Changing a nanobody against a YCII-related protein

The target was a YCII-related domain-containing protein from an unclassified Armatimonadota bacterium.

Target sequence, possibly a single domain: MIASLILAGISALAMTVPNKVSAQEPEFKMRNYILCVLETAPNAPLVESVVLNELQADHLEFLEGLRKQKRALAIGPLEEAGTMRGLVFFDAEKVDKPKEWMASEPMIKRGLLKPRFVTWYASDKTFRPGGEFLDLEALWFAKLDRPEGLPALDAATSQALGEAHMANINLMAKEEILLAAGPMGEDAGNWRGIYIFADRERAEIEAAVMRDAMFKQGRLKLGLYRWYTSRGTFGPVEGS

Starting nanobody, numbered sequentially along the chain: EVQLVESGGGLVQAGGSLRLSCVASGIRLSGSQNAWYRQPPGNERDWVATIIVWWLLYADSVKGRFTVSRDNAKNTLYLQMNSLEPEDTATYYCWDKKRNIWGQGTLVTVSS

Folding the sequences together gives this model.
Amino acid sequence: MIASLILAGISALAMTVPNKVSAQEPEFKMRNYILCVLETAPNAPLVESVVLNELQADHLEFLEGLRKQKRALAIGPLEEAGTMRGLVFFDAEKVDKPKEWMASEPMIKRGLLKPRFVTWYASDKTFRPGGEFLDLEALWFAKLDRPEGLPALDAATSQALGEAHMANINLMAKEEILLAAGPMGEDAGNWRGIYIFADRERAEIEAAVMRDAMFKQGRLKLGLYRWYTSRGTFGPVEGS
Amino acid sequence: EVQLVESGGGLVQAGGSLRLSCVASGIRLSGSQNAWYRQPPGNERDWVATIIVWWLLYADSVKGRFTVSRDNAKNTLYLQMNSLEPEDTATYYCWDKKRNIWGQGTLVTVSS
């Protein structure tokens, strides 16, 4: 567990007064990651099944190469996620190299998939080495969006919601249901954050998220999608 | 009550084609990984193909000839087998990884 995350929640609440005592720096460090969302291309050509099978094999070989070359930290397909087909989390803090690398991806080159790159800010302990590339486990990928047209909040209300939001994140991590969390960068627009959840029942996850007033009051909207990635890439936040 | 039921097996000449179906009841195939295995007469059960959402994986011996697919609306897993050879003769089983459930099998016989 990242004890700093729990303590940070308490410290943020208690230390809004300018007493000059700064919060202890966390034991983990936050960093940027580049996430590539592989999306169905808007005018994807029809492709015969034999050709598609070959492209999918080439796609998997390309993705395995990203792992072998230590460029990607987590890779896998999304299920029933609309146009979002898969995720690639890069070991990169800037988009230039991931964009360059993905330009030669076979399904992107054939116009079947389109990459979308966004910055994600999360703990440097988020990703573990994981097992074999194709030994996949099921997780939940949560996309947190801010609805358009929300009225502004006064500072006190905004601070209280933020503190409750962080408290529920810490609680979900303590419950070992939440495996990773972090905000999106400004390049993501209304997409404000990601959670990664363990393989629990959808209803259990939704109930835990709805304890958070941000979701109850409609200030954040949850998209929850089945996501597969190499076994052991994520684990309980405390590492026990 | 929870079961997987294969169908579509039969006798076919070498070079021919068959399409196997595996209908699930009592569970949903979506949200799981599904596979086809086969057991040749007198031999162990061998992996044939796996589908993980839209990722398709094949044993080397069937690449280019077999296609696995899944229709989530019909809750059915398929195996399209083309260019069949006598070595493809086996009982074919479908498998659901999440529940570790097997079907009863469907026999495919490929004559020379």
């Amino acid at each position: 567990m990242i004890a700093s995350l729990i303590l940070a929640g308490i410290s943020a609440l208690a230390m809004t007064v300018p007493n000059k005592v700064s919060a202890q720096e966390p034991e983990f460090k936050m960093r940027n990651y580049i996430l590539c969302v592989l999306e169905t291309a808007p005018n994807a050509p029809l492709v015969e099944s034999v050709v598609l099978n070959e492209l999918q094999a080439d796609h998997l070989e390309f993705l395995e190469g990203l792992r072998k070359q230590k460029r990607a930290l987590a890779i896998g397909p999304l299920e029933e996620a609309g146009t979002m087909r898969g995720l690639v989390f890069f070991d990169a803090e800037k988009v230039d190299k991931p964009k360059e690398w993905m330009a030669s991806e076979p399904m992107i080159k054939r116009g079947l998939l389109k990459p979308r790159f966004v910055t994600w800010y999360a703990s440097d302990k988020t990703f573990r080495p994981g097992g074999e590339f194709l030994d996949l486990e099921a997780l939940w990928f949560a996309k947190l969006d801010r609805p358009e047209g929300l009225p502004a909040l006064d500072a006190a209300t905004s601070q209280a919601l933020g503190e409750a939001h962080m408290a529920n994140i810490n609680l979900m991590a303590k419950e070992e249901i939440l495996l990773a969390a972090g905000p999106m960068g400004e390049d993501a627009g209304n997409w404000r954050g990601i959670y990664i959840f363990a393989d629990r029942e959808r209803a259990e996850i939704e109930a835990a998220v709805m304890r958070d007033a941000m979701f109850k009051q409609g200030r954040l909207k949850l998209g929850l999608y089945r996501w597969y990635t190499s076994r052991g890439t994520f684990g309980p936040v405390e590492g026990s | 009550e929870v079961q997987l039921v294969e169908s579509g097996g039969g006798l076919v000449q070498a070079g021919g084609s068959l399409r196997l179906s595996c209908v699930a009841s009592g569970i949903r195939l979506s949200g799981s990984q599904n596979a086809w295995y086969r057991q040749p007469p007198g031999n162990e059960r061998d992996w044939v193909a796996t589908i993980i959402v839209w990722w398709l994986l094949y044993a080397d011996s069937v690449k280019g000839r077999f296609t696995v697919s899944r229709d989530n609306a019909k809750n059915t897993l398929y195996l399209q087998m083309n260019s069949l050879e006598p070595e493809d003769t086996a009982t074919y089983y479908c498998w659901d990884k999440k529940r570790n459930i097997w079907g009863q099998g469907t026999l495919v016989t490929v004559s020379s």

Every structure and every shift in binding described here came from computation, with nothing measured.

The first round put isoleucine in place of the binder's Leu56 and arginine in place of its Tyr58, both in CDR2. The pair was predicted to be tolerated. Leu56 had rested against the target's Gln56, whereas isoleucine only grazed that residue and nearby Leu60. Arginine, like the tyrosine before it, hardly reached the target's Asn53. With little apparently at stake in these contacts, the starting design remained the current lead.

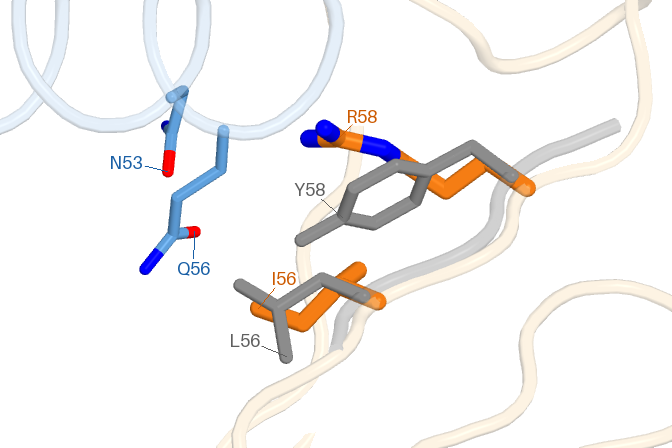
Isoleucine in place of Leu56 and arginine in place of Tyr58, with old side chains in gray, new ones in orange and the target's Asn53 and Gln56 in blue. Throughout, dashed lines are the polar contacts of just the one model drawn; the text follows the consensus of the predictions, so the two can differ.

Round two tried aspartate in place of Ser32, in the binder's CDR1, and computed binding stayed about level. The serine's backbone hydrogen bond to the target's Tyr228 gave way to a faint touch. Elsewhere, binder Gln33 lost its hydrogen bond to the backbone of target Leu136, and binder Arg70 its salt bridge to target Glu79, while binder Tyr58 settled against target Asn53. The contacts do not explain why these losses cost so little. The aspartate was not kept.

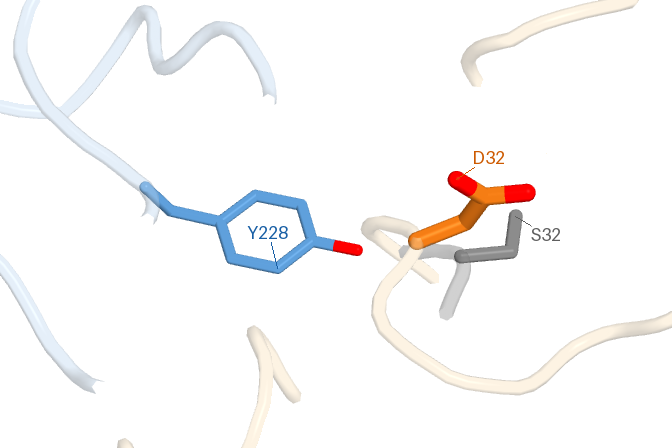
Aspartate in place of Ser32, shown with the target's Tyr228.

Next came glutamate in place of Gly31 and arginine in place of Gln33, both in CDR1. The design was far less likely to bind, by the model, which could no longer place it with confidence. Before, the glycine's backbone had hydrogen-bonded to the target's Glu79 and Tyr228, and the glutamine had bonded to the backbone of target Leu136 while lying against Tyr228. Glutamate may have been repelled by Glu79, or arginine may have suited the largely nonpolar patch poorly. Neither could be singled out, and both were dropped.

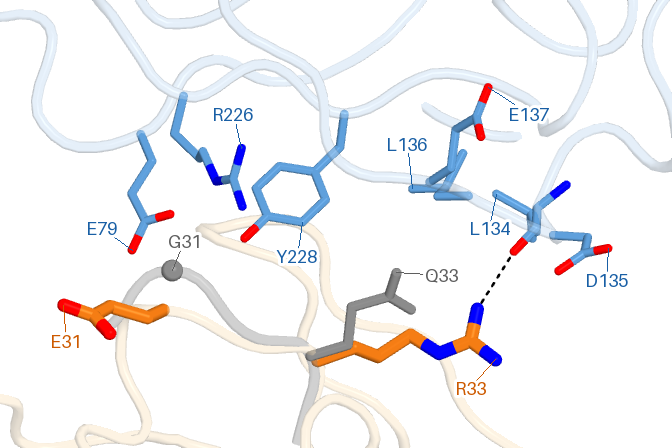
Glutamate in place of Gly31 and arginine in place of Gln33, with target residues including Glu79, Leu136, Arg226 and Tyr228.

With serine in place of the binder's Leu56, round four left the modelled interaction essentially unchanged. Leucine's packing against the target's Gln56 was exchanged for a hydrogen bond to the same residue. A glutamine offers both a short carbon chain and a polar tip, which may be why either partner served. The current lead stood.

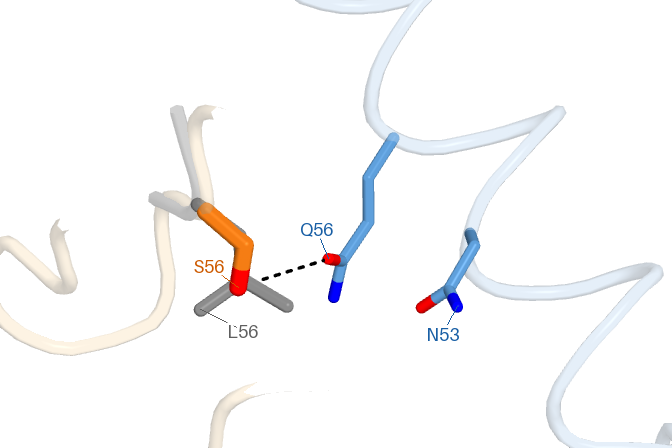
Serine in place of Leu56, beside the target's Asn53 and Gln56.

Round five placed lysine in place of that same Leu56, and computed binding went up. The lysine itself only brushed the target's Gln56 and Leu60. The new contacts lay elsewhere: binder Ser30 hydrogen-bonded to target Glu79, and the framework's Asn72 to both Glu79 and Glu80. The benefit may therefore have been indirect, perhaps a small adjustment in how the nanobody sat. This design became the current lead.

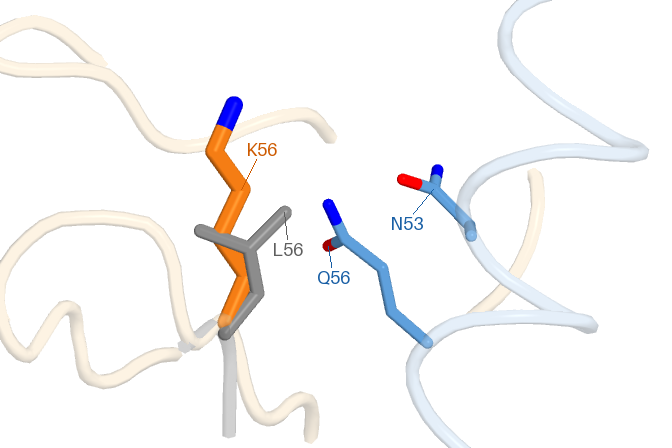
Lysine in place of Leu56, beside the target's Asn53 and Gln56.

The sixth round combined tyrosine in place of the binder's Gly31 with arginine in place of its Lys56, and the result ranked worse. The backbone hydrogen bond from position 31 to the target's Tyr228 disappeared, and the new ring made only glancing contact with Glu79, Glu80 and Tyr228. Arginine, much like lysine, skimmed the target helix around Gln56. The bonds recently gained by binder Ser30 and Asn72 also went. A disturbed CDR1 could account for this, though the arginine could not be cleared, and neither change was retained.

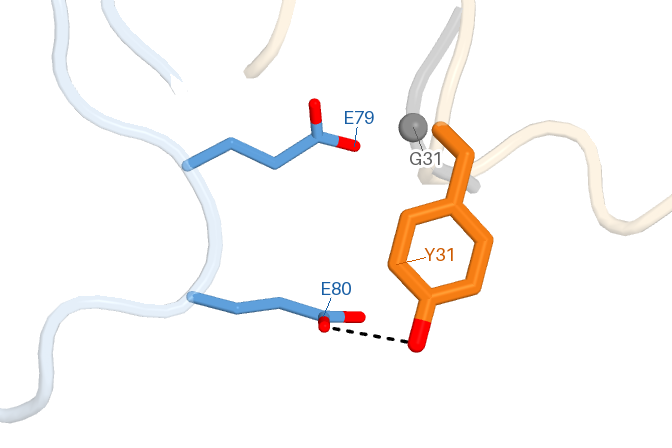
Tyrosine in place of Gly31 near the target's Glu79 and Glu80, with the old binder overlaid on the new pose.

In round seven, glutamine in place of Gly31 and leucine in place of Trp54 were together predicted to be severely damaging. The binder's Trp54, in CDR2, had lain against the target's His59, Pro77, Arg85 and Met107 and hydrogen-bonded to the backbone of Arg85. Leucine, smaller and lacking the ring NH, scarcely reached target Gln56 and Arg85. The glutamine traded the bond to target Tyr228 for bonds to Glu79 and Glu80, while binder Ser30 and Asn72 lost theirs. Vacating the tryptophan's site seemed the likelier cause, although it was not tested alone. The current lead was kept.

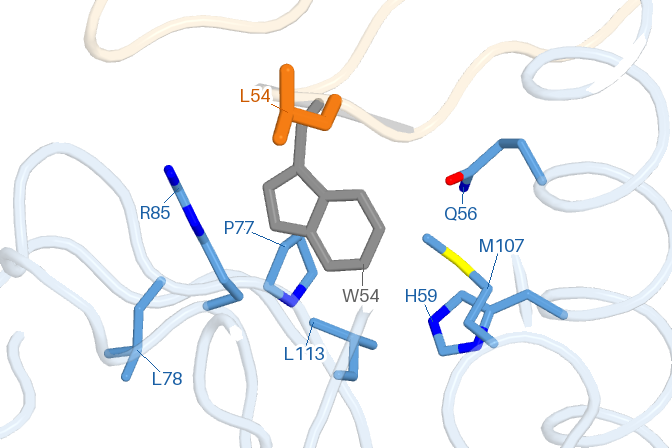
Leucine in place of Trp54, among target residues including His59, Pro77, Arg85 and Met107.

Round eight brought phenylalanine in place of the binder's Ser32 and leucine in place of its Tyr58. The modelled interaction got weaker. Both newcomers packed more than their predecessors, phenylalanine against the target's Leu136 and Tyr228 and leucine against its Asn53. However, binder Ile52 came away from Tyr228, and binder Gln33 and Ser30 lost their hydrogen bonds to the target. The ring may have won its contacts by displacing its neighbours. The pair was set aside.

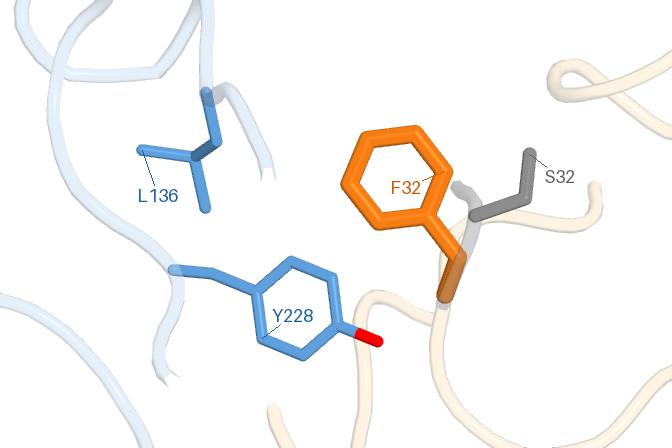
Phenylalanine in place of Ser32, with the target's Leu136 and Tyr228.

Computed binding fell steeply in round nine, with arginine in place of Ser32 and leucine in place of CDR2's Ile52. Serine had lightly touched the target's Tyr228, but arginine found no lasting partner. Leucine kept isoleucine's contact with target Leu136 and missed Tyr228. Binder Gln33 also lost its hydrogen bond, and binder Arg70 and Lys98 their salt bridges to target Glu79 and Asp199. Either change might have upset the fit around Tyr228, and neither went forward.

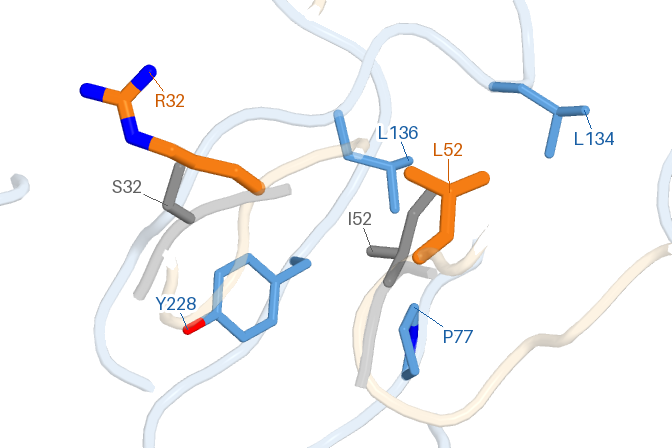
Arginine in place of Ser32 and leucine in place of Ile52, with the target's Pro77, Leu134, Leu136 and Tyr228.

Round ten used valine in place of Ile52 and isoleucine in place of Leu57, both in CDR2, a pairing predicted to be advantageous. Valine preserved contact with both Leu136 and Tyr228 of the target, and binder Gln33 now packed against that tyrosine too. Isoleucine stayed on target Leu134 but let go of Leu60. Valine branches close to the backbone, as isoleucine does, and its smaller size may have made room for Gln33, though the credit belonged to the pair. The hydrogen bonds from binder Ser30 and Asn72 vanished, so they appeared dispensable. This became the current lead.

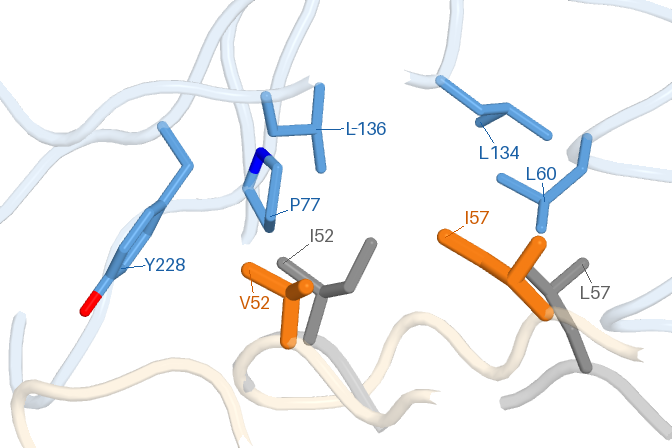
Valine in place of Ile52 and isoleucine in place of Leu57, with target residues including Leu60, Leu134, Leu136 and Tyr228.

Glutamine in place of the binder's Trp55, in round eleven, made the design less likely to bind, by the model. This CDR2 tryptophan had filled a hydrophobic site formed by the target's Leu60, Leu63, Ile75, Gly76, Pro77, Phe133, Leu134 and Leu136. Glutamine offered only a hydrogen bond to target Gln56, and the nanobody took up a different pose. The large ring evidently helped to anchor the binder, and it stayed.

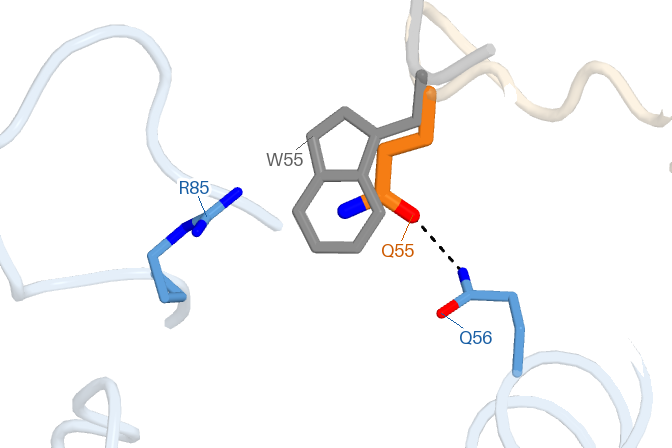
Glutamine in place of Trp55, with the target's Gln56 and Arg85 and the old binder overlaid on the new pose.

Round twelve introduced isoleucine in place of CDR1's Gln33 and alanine in place of CDR2's Val53, and the modelled interaction grew stronger. Isoleucine gave up the hydrogen bond to the backbone of target Leu136 but still packed against Leu136 and Tyr228, surfaces well suited to a nonpolar side chain. Alanine reached the target's Pro77, Glu79 and Tyr228 just as valine had, with less bulk. A snugger fit was a plausible explanation, and both changes entered the current lead.

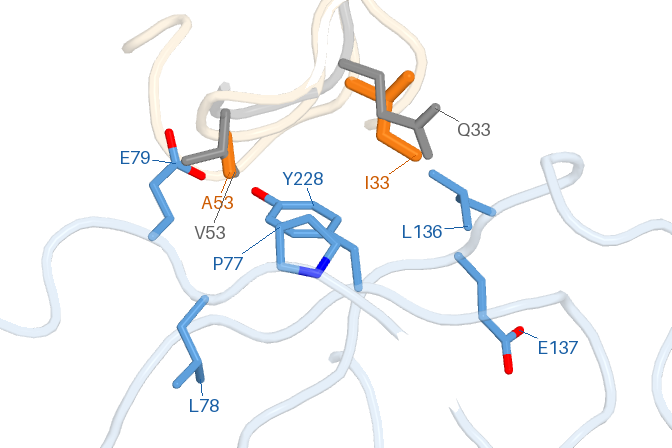
Isoleucine in place of Gln33 and alanine in place of Val53, with target residues including Pro77, Glu79, Leu136 and Tyr228.

In round thirteen, aspartate in place of the binder's Gly31 came with valine in place of its Ala53. Computed binding went down. The glycine's backbone had hydrogen-bonded to the target's Glu79, Arg226 and Tyr228, and aspartate retained only the bond to Tyr228. Valine added contact with target Leu78, but binder Ser32 lost its backbone bond to Tyr228. An acid near Glu79, extra bulk at position 53, or both may have shifted CDR1. The changes were discarded.

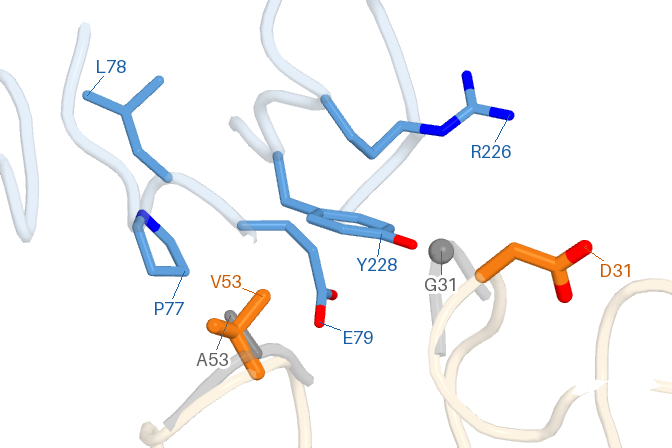
Aspartate in place of Gly31 and valine in place of Ala53, with the target's Pro77, Leu78, Glu79, Arg226 and Tyr228.

Round fourteen tested leucine in place of the binder's Gly31 on its own, and it ranked about the same. Of glycine's backbone bonds only the one to target Arg226 survived, but leucine packed against target Trp140. Binder Ser30 and Asn72 also gained contact with target Glu79, and binder Lys98 formed a salt bridge with target Asp199. These gains probably offset the losses, so glycine was not indispensable. The current lead nevertheless remained in place.

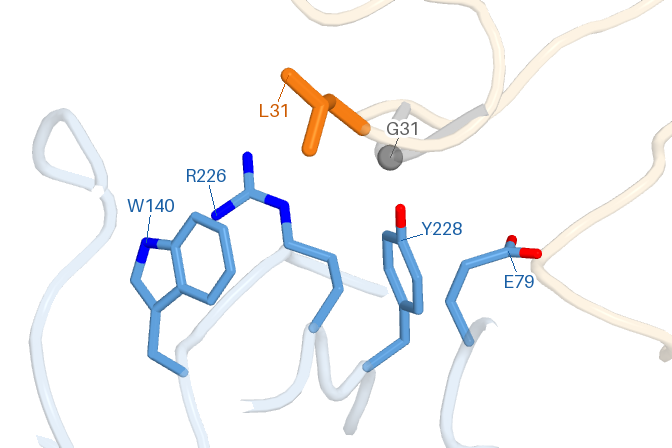
Leucine in place of Gly31, with the target's Glu79, Trp140, Arg226 and Tyr228.

The best design overall was the one from round twelve, carrying Ile33, Val52, Ala53, Lys56 and Ile57. It ranked far better than the start, and its interface was predicted with confidence.

Final nanobody: EVQLVESGGGLVQAGGSLRLSCVASGIRLSGSINAWYRQPPGNERDWVATIVAWWKIYADSVKGRFTVSRDNAKNTLYLQMNSLEPEDTATYYCWDKKRNIWGQGTLVTVSS

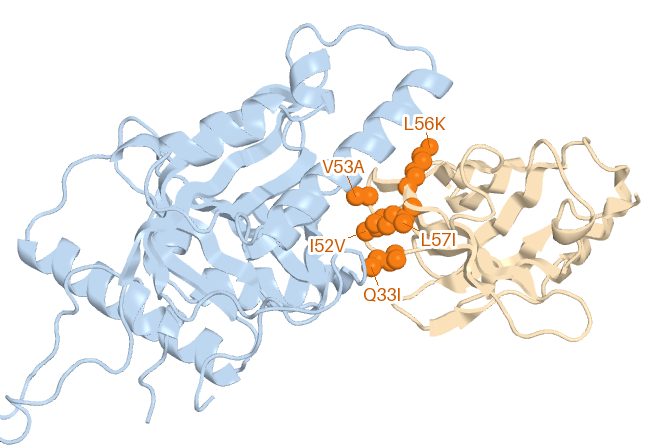
The final complex, with the target in pale blue, the binder in pale orange and side chains that differ from the start as orange spheres.

Against this target, the predictions favored an interface built on two binder tryptophans: Trp55 in the hydrophobic site between target Leu60, Pro77 and Leu136, and Trp54 against target His59, Arg85 and Met107. Around them they favored compact nonpolar side chains, with binder Ile33 and Val52 on target Leu136 and Tyr228, Ala53 by target Pro77, and Ile57 on target Leu134. Binder Gly31 and Ser32 supplied backbone hydrogen bonds to target Tyr228, while binder Arg70 and Lys98 paired with target Glu79 and Glu201. Binder position 56 accepted varied side chains, with lysine preferred despite little direct contact.

The predictions argued against giving up either tryptophan. They also disfavored designs with an acidic, polar or aromatic side chain at binder position 31, a bulky one at 32, arginine at 33 or leucine at 52, though each of those was seen only alongside another change.